The target is a bacterial phosphohydrolase: MTVIGYTRLDNLTLEQWELTNQSVEEVGNGLVDRICKTLLGLQEHIMGSQVNRLEHCLQTATRAFRDGADEETVVCALLHDIGDDLAPYNHGELAAAILRPYVSPENVWMIENHRIFLGYHYFHFMGLDRNERDQFKDHPAFERTVIFCDRWDQVSFDPDYDTMPLSDFRPMLESIFSRQPWA

The starting design is a 92-residue minibinder: MTVREEYILQVEGSVRFLRRLAGLLGDEELRRAAEEYAEYLEEKLENVDELSDEELREIMEEARRVEKEFQRLYVIQLQREMEAELRERRRR

Backbone model:
Amino acid sequence: MTVIGYTRLDNLTLEQWELTNQSVEEVGNGLVDRICKTLLGLQEHIMGSQVNRLEHCLQTATRAFRDGADEETVVCALLHDIGDDLAPYNHGELAAAILRPYVSPENVWMIENHRIFLGYHYFHFMGLDRNERDQFKDHPAFERTVIFCDRWDQVSFDPDYDTMPLSDFRPMLESIFSRQPWA
Amino acid sequence: MTVREEYILQVEGSVRFLRRLAGLLGDEELRRAAEEYAEYLEEKLENVDELSDEELREIMEEARRVEKEFQRLYVIQLQREMEAELRERRRR
């Protein structure tokens, strides 16, 4: 496919725009592969915990899966820390941005805010309010976010856990990201 | 991406992780062991065409276990360094 030469948007023809616009679907076709490669890159994080960041994500997703969470929730668990490389100060927002076109608003909210809920377990060591999550008591995603952080996320630093490999989650990733975005 | 390609990428990630971790380990024998295992994995990757998918999966899974062992040793090192610093503060 030959790109036909515009150098600025203010003199586009309709044909030039249509060729450009067609490429969005092609970018989307590679999305799961890029997500998997990004997750694999988390393996290289050296942390003060006994597991690396990739293992943490896999363990969180494995625990959710074995607890009977639906496929969408398991994929959200797998991706919850995917933003740690590029967005170390707002990783939940990056993970939420990746998921937002494909998953429920409640699951997006859960991932976007999981740090506040996880803080129940460590904020007091920082002189912060461990109950900051309680401001969201009436939010429809409150209970699912409590469960996610308590039952699956904060426990996922166990080097001896029988964690499923990334390949086990790939069909779930393909299922979720094959959905019509913004449907 | 095939499952085989995923295994290869994960083993490549293990090599980079172990070399980076070796640079942080204070114990010379542990640094050497981590580097030697990374070299072993690189040799397997150089000859990857001779490996079946199952053999590659087994290597990937072994690498995950070895990474966890070295990471645990690094956490122990951090704990010892923290304890030594706290003892130094008490003597001041």

Every structure and binding effect described here is computed, with none measured in the lab.

## Trial 1: L21M and K68Q

What happens with L21M in the binder's first helix and K68Q in its third? The modelled interface deteriorates, so the starting design remains the parent, the best design so far.

Met21 rests against the target's Ile46, just as leucine does. Gln68 still touches the target's Pro159, but gives up lysine's hydrogen bond to that backbone and its salt bridge with the target's Glu55. The missing charge is the likelier cause.

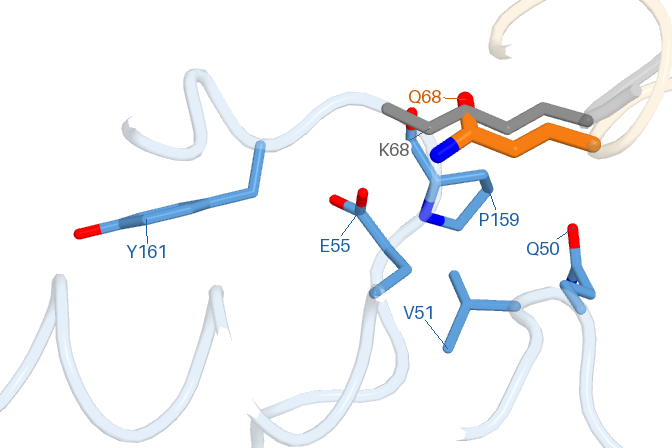
K68Q, with the old side chain in gray, the new one in orange and target residues, including Glu55 and Pro159, in blue. Here and below, any dashes link polar atoms that lie close in one sampled model; the discussion ignores those that don't recur across predictions.

## Trial 2: G13N and R16K

How do G13N and R16K, both in helix 1, fare? They make the modelled interface deteriorate, and neither is kept.

Asn13 adds a hydrogen bond to the backbone of the target's Leu40, and Lys16 preserves the salt bridge with its Glu44. However, the binder's Phe17 loses contact with Glu44, and its Glu67 loses a hydrogen bond to the target's Asn52. A side chain in place of glycine may disturb the surrounding fit.

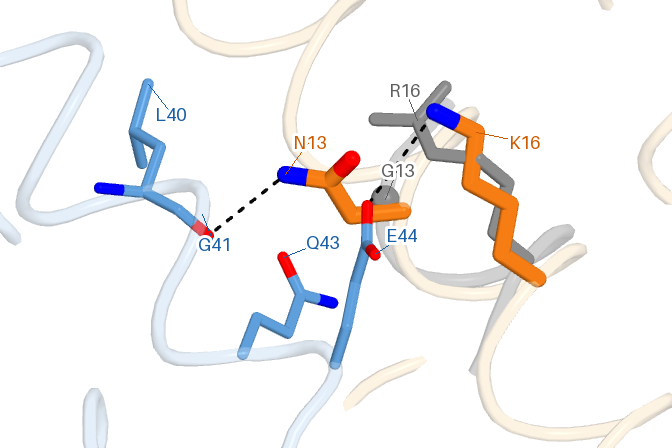
G13N and R16K beside the target's Leu40, Gln43 and Glu44.

## Trial 3: Q10Y and V75G

What about Q10Y in helix 1 with V75G in helix 3? The modelled interface deteriorates, and the parent stands.

Tyr10 keeps a backbone hydrogen bond to the target's Gln43 and leans on that residue instead of Leu40. Gly75 has no side chain to replace valine's contact with the target's Gly48 and Ser49. That loss could explain the result, though this trial cannot separate the mutations.

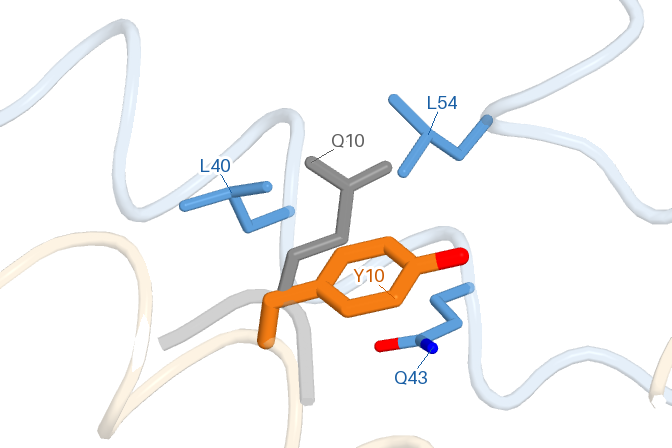
Q10Y among the target's Leu40, Gln43 and Leu54.

## Trial 4: E6N and R16N

What do two asparagines in helix 1, E6N and R16N, do? The pair is dropped because the modelled interface deteriorates.

Glu6 lies against the target's Leu166 and Ser167 and hydrogen-bonds to the latter's backbone, whereas the shorter Asn6 only grazes the area. Asn16 swaps the salt bridge with the target's Glu44 for a hydrogen bond. Lost reach and lost charge pairing may both matter.

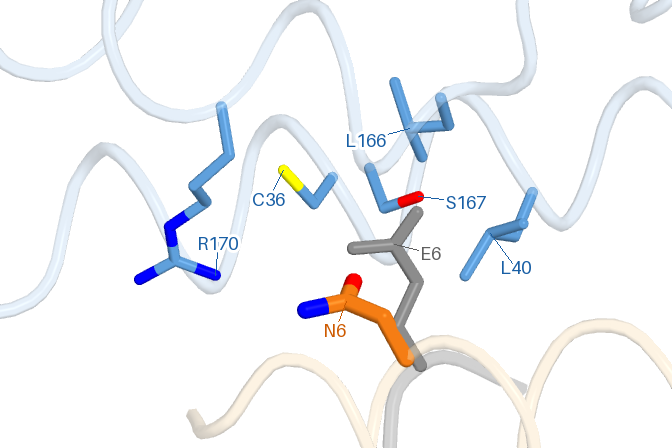
E6N near the target's Cys36, Leu166, Ser167 and Arg170.

## Trial 5: E6F

How does E6F fare on its own? The modelled interface improves, and this design becomes the parent.

Phe6 gives up glutamate's hydrogen bond, but keeps contact with the target's Leu166 and Ser167 and extends it to Cys36 and Arg170. A broad nonpolar ring probably suits this patch, where cysteine, leucine and the carbon stem of arginine all offer greasy surface.

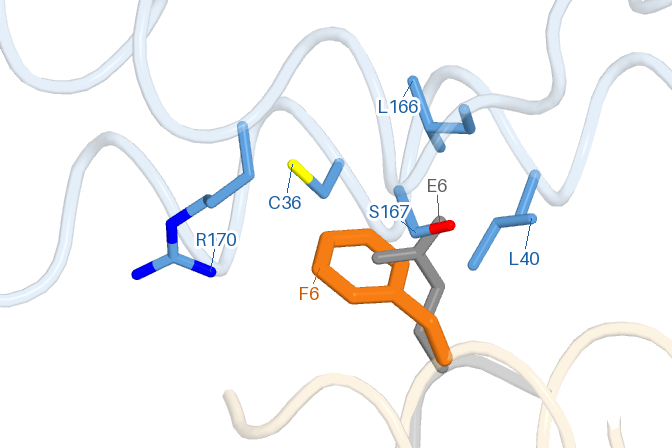
E6F with the target's Cys36, Leu166, Ser167 and Arg170.

## Trial 6: G13E and E67L

What follows from G13E in helix 1 and E67L in helix 3? The modelled interface deteriorates sharply, and both are discarded.

Leucine's side chain cannot make Glu67's hydrogen bonds to the target's Gln43 and Asn52. Glu13 touches the target's Leu40, while the binder's Gln10 and Ser14 also lose their hydrogen bonds to Gln43. The polar network around that residue seems to unravel, though either mutation could be responsible.

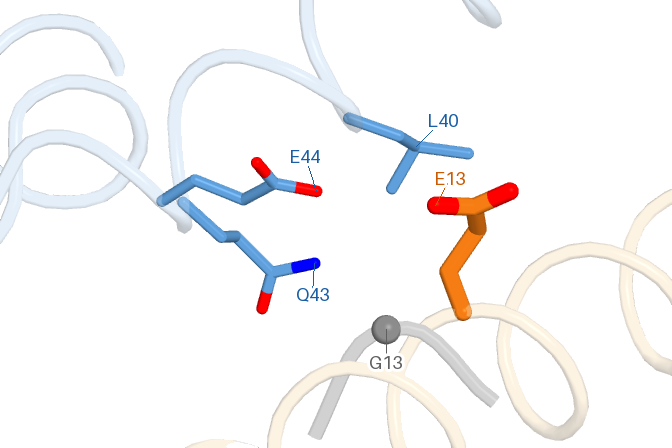
G13E next to the target's Leu40, Gln43 and Glu44.

## Trial 7: R16N and K68E

How does the design respond to R16N with K68E? The modelled interface deteriorates severely, leaving the parent in place.

The variant has no reliably predicted placement on the target, so its contacts cannot be read. In the parent, Arg16 and Lys68 form salt bridges with the target's Glu44 and Glu55, respectively. Neutralizing one charge and reversing the other plausibly removes an anchor from each contacting helix.

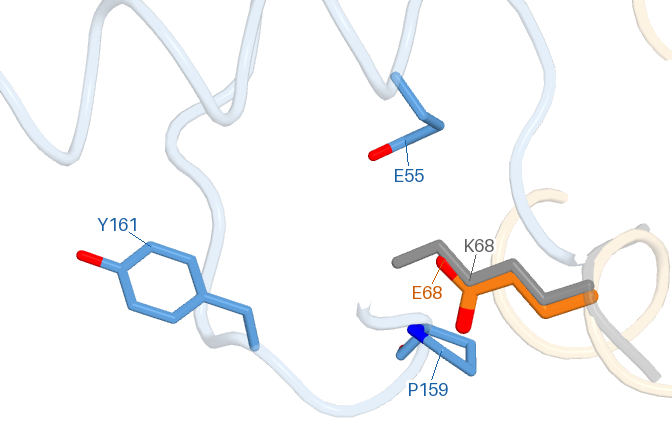
K68E, laid onto the parent's pose, near the target's Glu55, Pro159 and Tyr161.

## Trial 8: M1Y and L21I

What comes of M1Y at the binder's tip and L21I in helix 1? The modelled interface holds about steady, and the parent is retained.

Tyr1 keeps a backbone hydrogen bond to the target's Asp33 and adds one to its Arg170, but leaves its Lys37. Ile21, another branched nonpolar residue, still meets the target's Ile46. The small gains and losses appear to cancel.

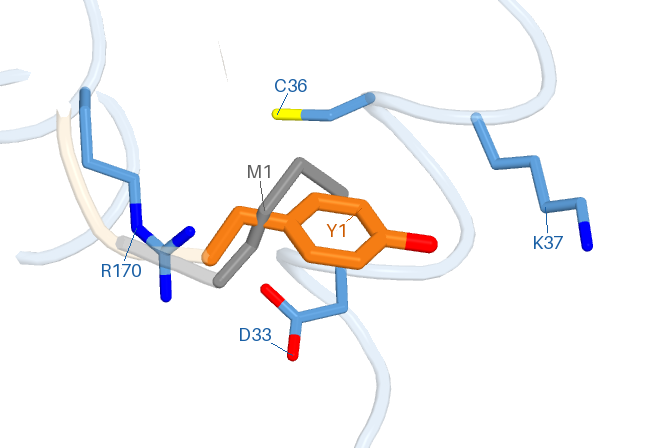
M1Y alongside the target's Asp33, Lys37 and Arg170.

## Trial 9: Q10Y and R20K

What if Q10Y is paired with R20K, farther along helix 1? The modelled interface improves, and both mutations pass into the new parent.

Tyr10 trades contact with the target's Leu40 for Gln43 and Leu54, keeping its backbone hydrogen bond. Lys20 stays against the target's Ile46 and adds a hydrogen bond to the backbone of its Glu44. Neither earns sole credit, but the result suggests that V75G is the liability in trial 3.

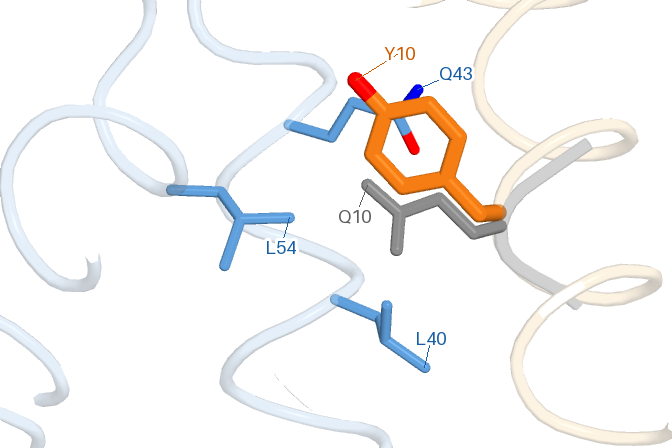
Q10Y beside the target's Leu40, Gln43 and Leu54.

## Trial 10: R16D and L21S

Where do R16D and L21S take the design? The modelled interface deteriorates steeply, so neither carries forward.

Asp16 puts a negative charge beside the target's Glu44, where arginine offers a salt bridge. Small, polar Ser21 hardly reaches the target's Ile46, which leucine helps cover. Repulsion and lost hydrophobic contact probably compound each other.

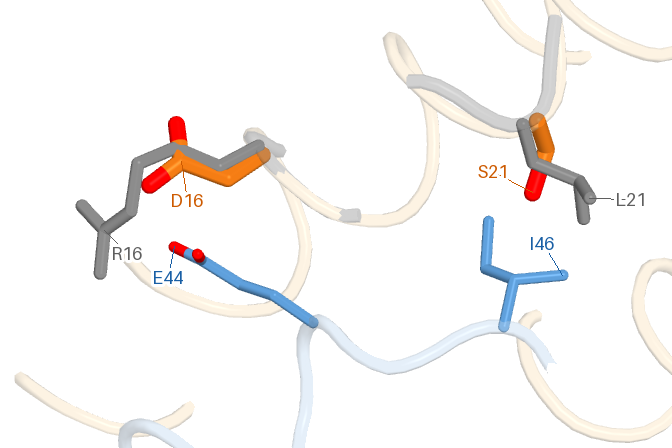
R16D and L21S with the target's Glu44 and Ile46.

## Trial 11: M1W and R72N

What is the effect of M1W together with R72N in helix 3? The parent stays, as the modelled interface deteriorates greatly.

Trp1 spreads over the target's Asp33, Cys36, Lys37 and Leu40, but loses the backbone hydrogen bond to Asp33. Position 72 only brushes the target's Gln50 before and after. These contacts do not readily explain so large a decline.

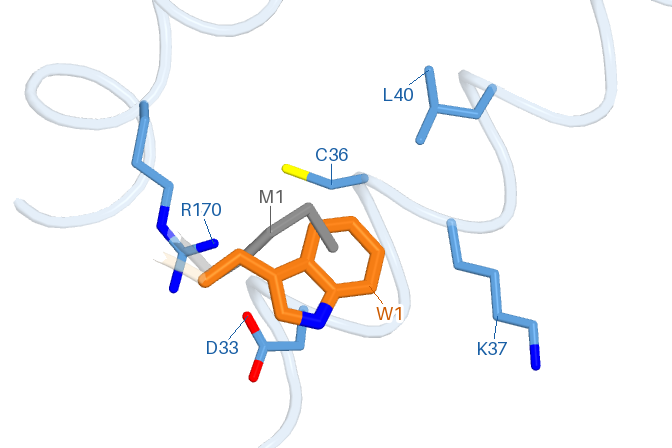
M1W among the target's Asp33, Cys36, Lys37 and Leu40.

## Trial 12: K20E and Q71T

How do K20E in helix 1 and Q71T in helix 3 play out? The modelled interface deteriorates by a wide margin, and the pair is set aside.

Glu20 still touches the target's Ile46, and Thr71 its Gln50, but their hydrogen bonds to the target's backbone at Glu44 and Ser49 disappear. Glutamate cannot donate to a carbonyl as lysine can, and threonine is probably too short to stand in for glutamine.

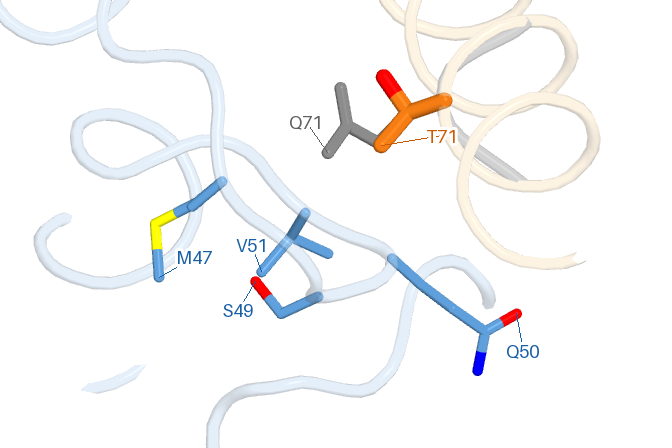
Q71T near the target's Ser49, Gln50 and Val51.

## Trial 13: F17L and Q79E

What do F17L in helix 1 and Q79E in helix 3 bring? The modelled interface improves, making this variant the parent.

Leu17 keeps phenylalanine's contact with the target's Ile46 while letting go of its Glu44, and the binder's Val75 gains contact with the target's Gln50. Position 79 makes no lasting contact either way. The smaller leucine may let the helices settle more comfortably, but the contacts leave the cause uncertain.

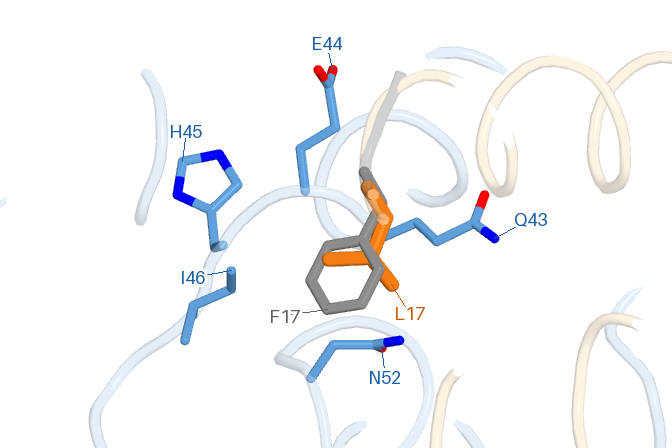
F17L beside the target's Gln43, Glu44 and Ile46.

## Trial 14: F6E and G26D

What happens when F6E joins G26D, in a binder loop? The modelled interface deteriorates, and the parent is unchanged.

Glu6 merely skims the target's Leu40, Leu166 and Ser167, losing the ring's contacts with its Cys36 and Arg170. Neither glycine nor aspartate at position 26 engages the target steadily, so suspicion falls on F6E.

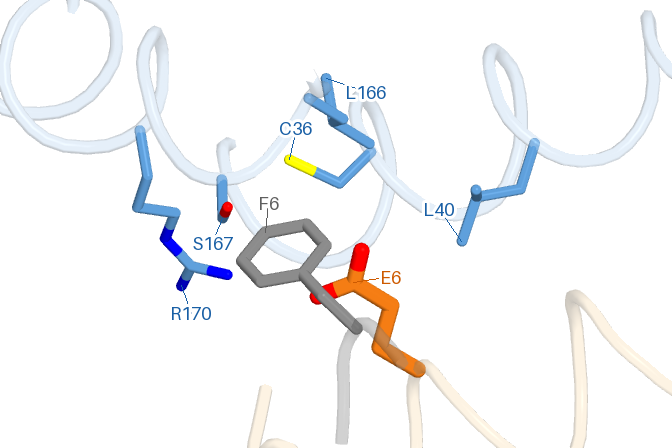
F6E amid the target's Cys36, Leu40, Leu166 and Arg170.

## Trial 15: F6E and K20E

How does F6E fare alongside K20E? With these two glutamates the modelled interface deteriorates, and neither is adopted.

Here Glu6 recovers its hydrogen bond to the backbone of the target's Ser167, yet still misses Cys36 and Arg170. Glu20 loses lysine's bond to the backbone of the target's Glu44. The recovered bond apparently cannot offset these losses.

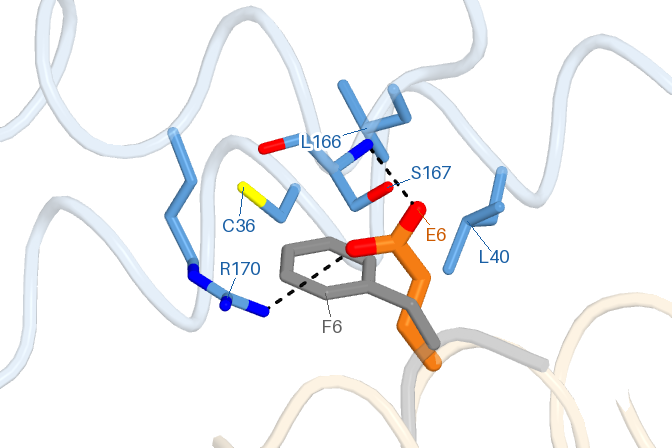
F6E next to the target's Cys36, Ser167 and Arg170.

## Trial 16: F6E

What does F6E do alone? The modelled interface deteriorates, so Phe6 stays.

Glutamate makes only glancing contact with the target's Leu40, Leu166 and Ser167, and the binder's Met1 slips off the target's Lys37. This isolated reversal mirrors trial 5 and supports the inference that the patch prefers a nonpolar ring to a carboxylate.

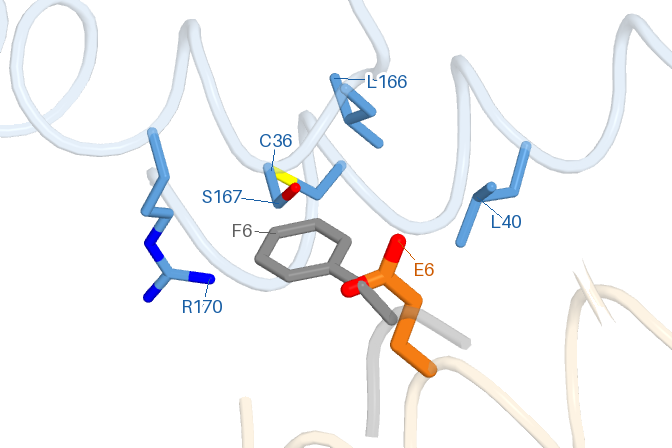
F6E with the target's Leu40, Leu166 and Ser167.

## What this target wants

The best design comes from trial 13 and carries E6F, Q10Y, F17L, R20K and Q79E. Its modelled interface is confidently predicted and greatly improved over the start.

Its sequence is: MTVREFYILYVEGSVRLLRKLAGLLGDEELRRAAEEYAEYLEEKLENVDELSDEELREIMEEARRVEKEFQRLYVIQLEREMEAELRERRRR

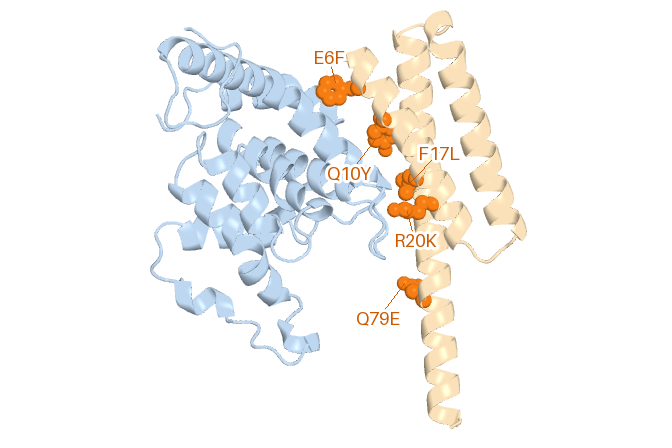
The final complex, with the target in pale blue, the binder in pale orange and the mutated side chains as orange spheres.

The predictions favor a binder that engages through helices 1 and 3. The clearest preference, and the only one tested alone, is for phenylalanine at position 6, against the target's Cys36, Leu166, Ser167 and Arg170. Paired mutations suggest tyrosine at 10 near the target's Leu54, nonpolar side chains such as leucine at 17 and 21 around its Ile46, and valine at 75 by its Ser49.

For polar contacts, the predictions favor positive charges on the binder's Arg16 and Lys68, facing the target's Glu44 and Glu55. Long hydrogen-bond donors, Lys20 and Gln71, reach the target's backbone, while the binder's Ser14 and Glu67 bond to the target's Gln43.

The predictions argue against neutralizing those positive charges, placing acids at binder positions 6, 16, 20 or 68, enlarging Gly13, or shrinking Leu21, Gln71 or Val75. Most of these warnings rest on paired mutations, so the blame for any single one remains an inference.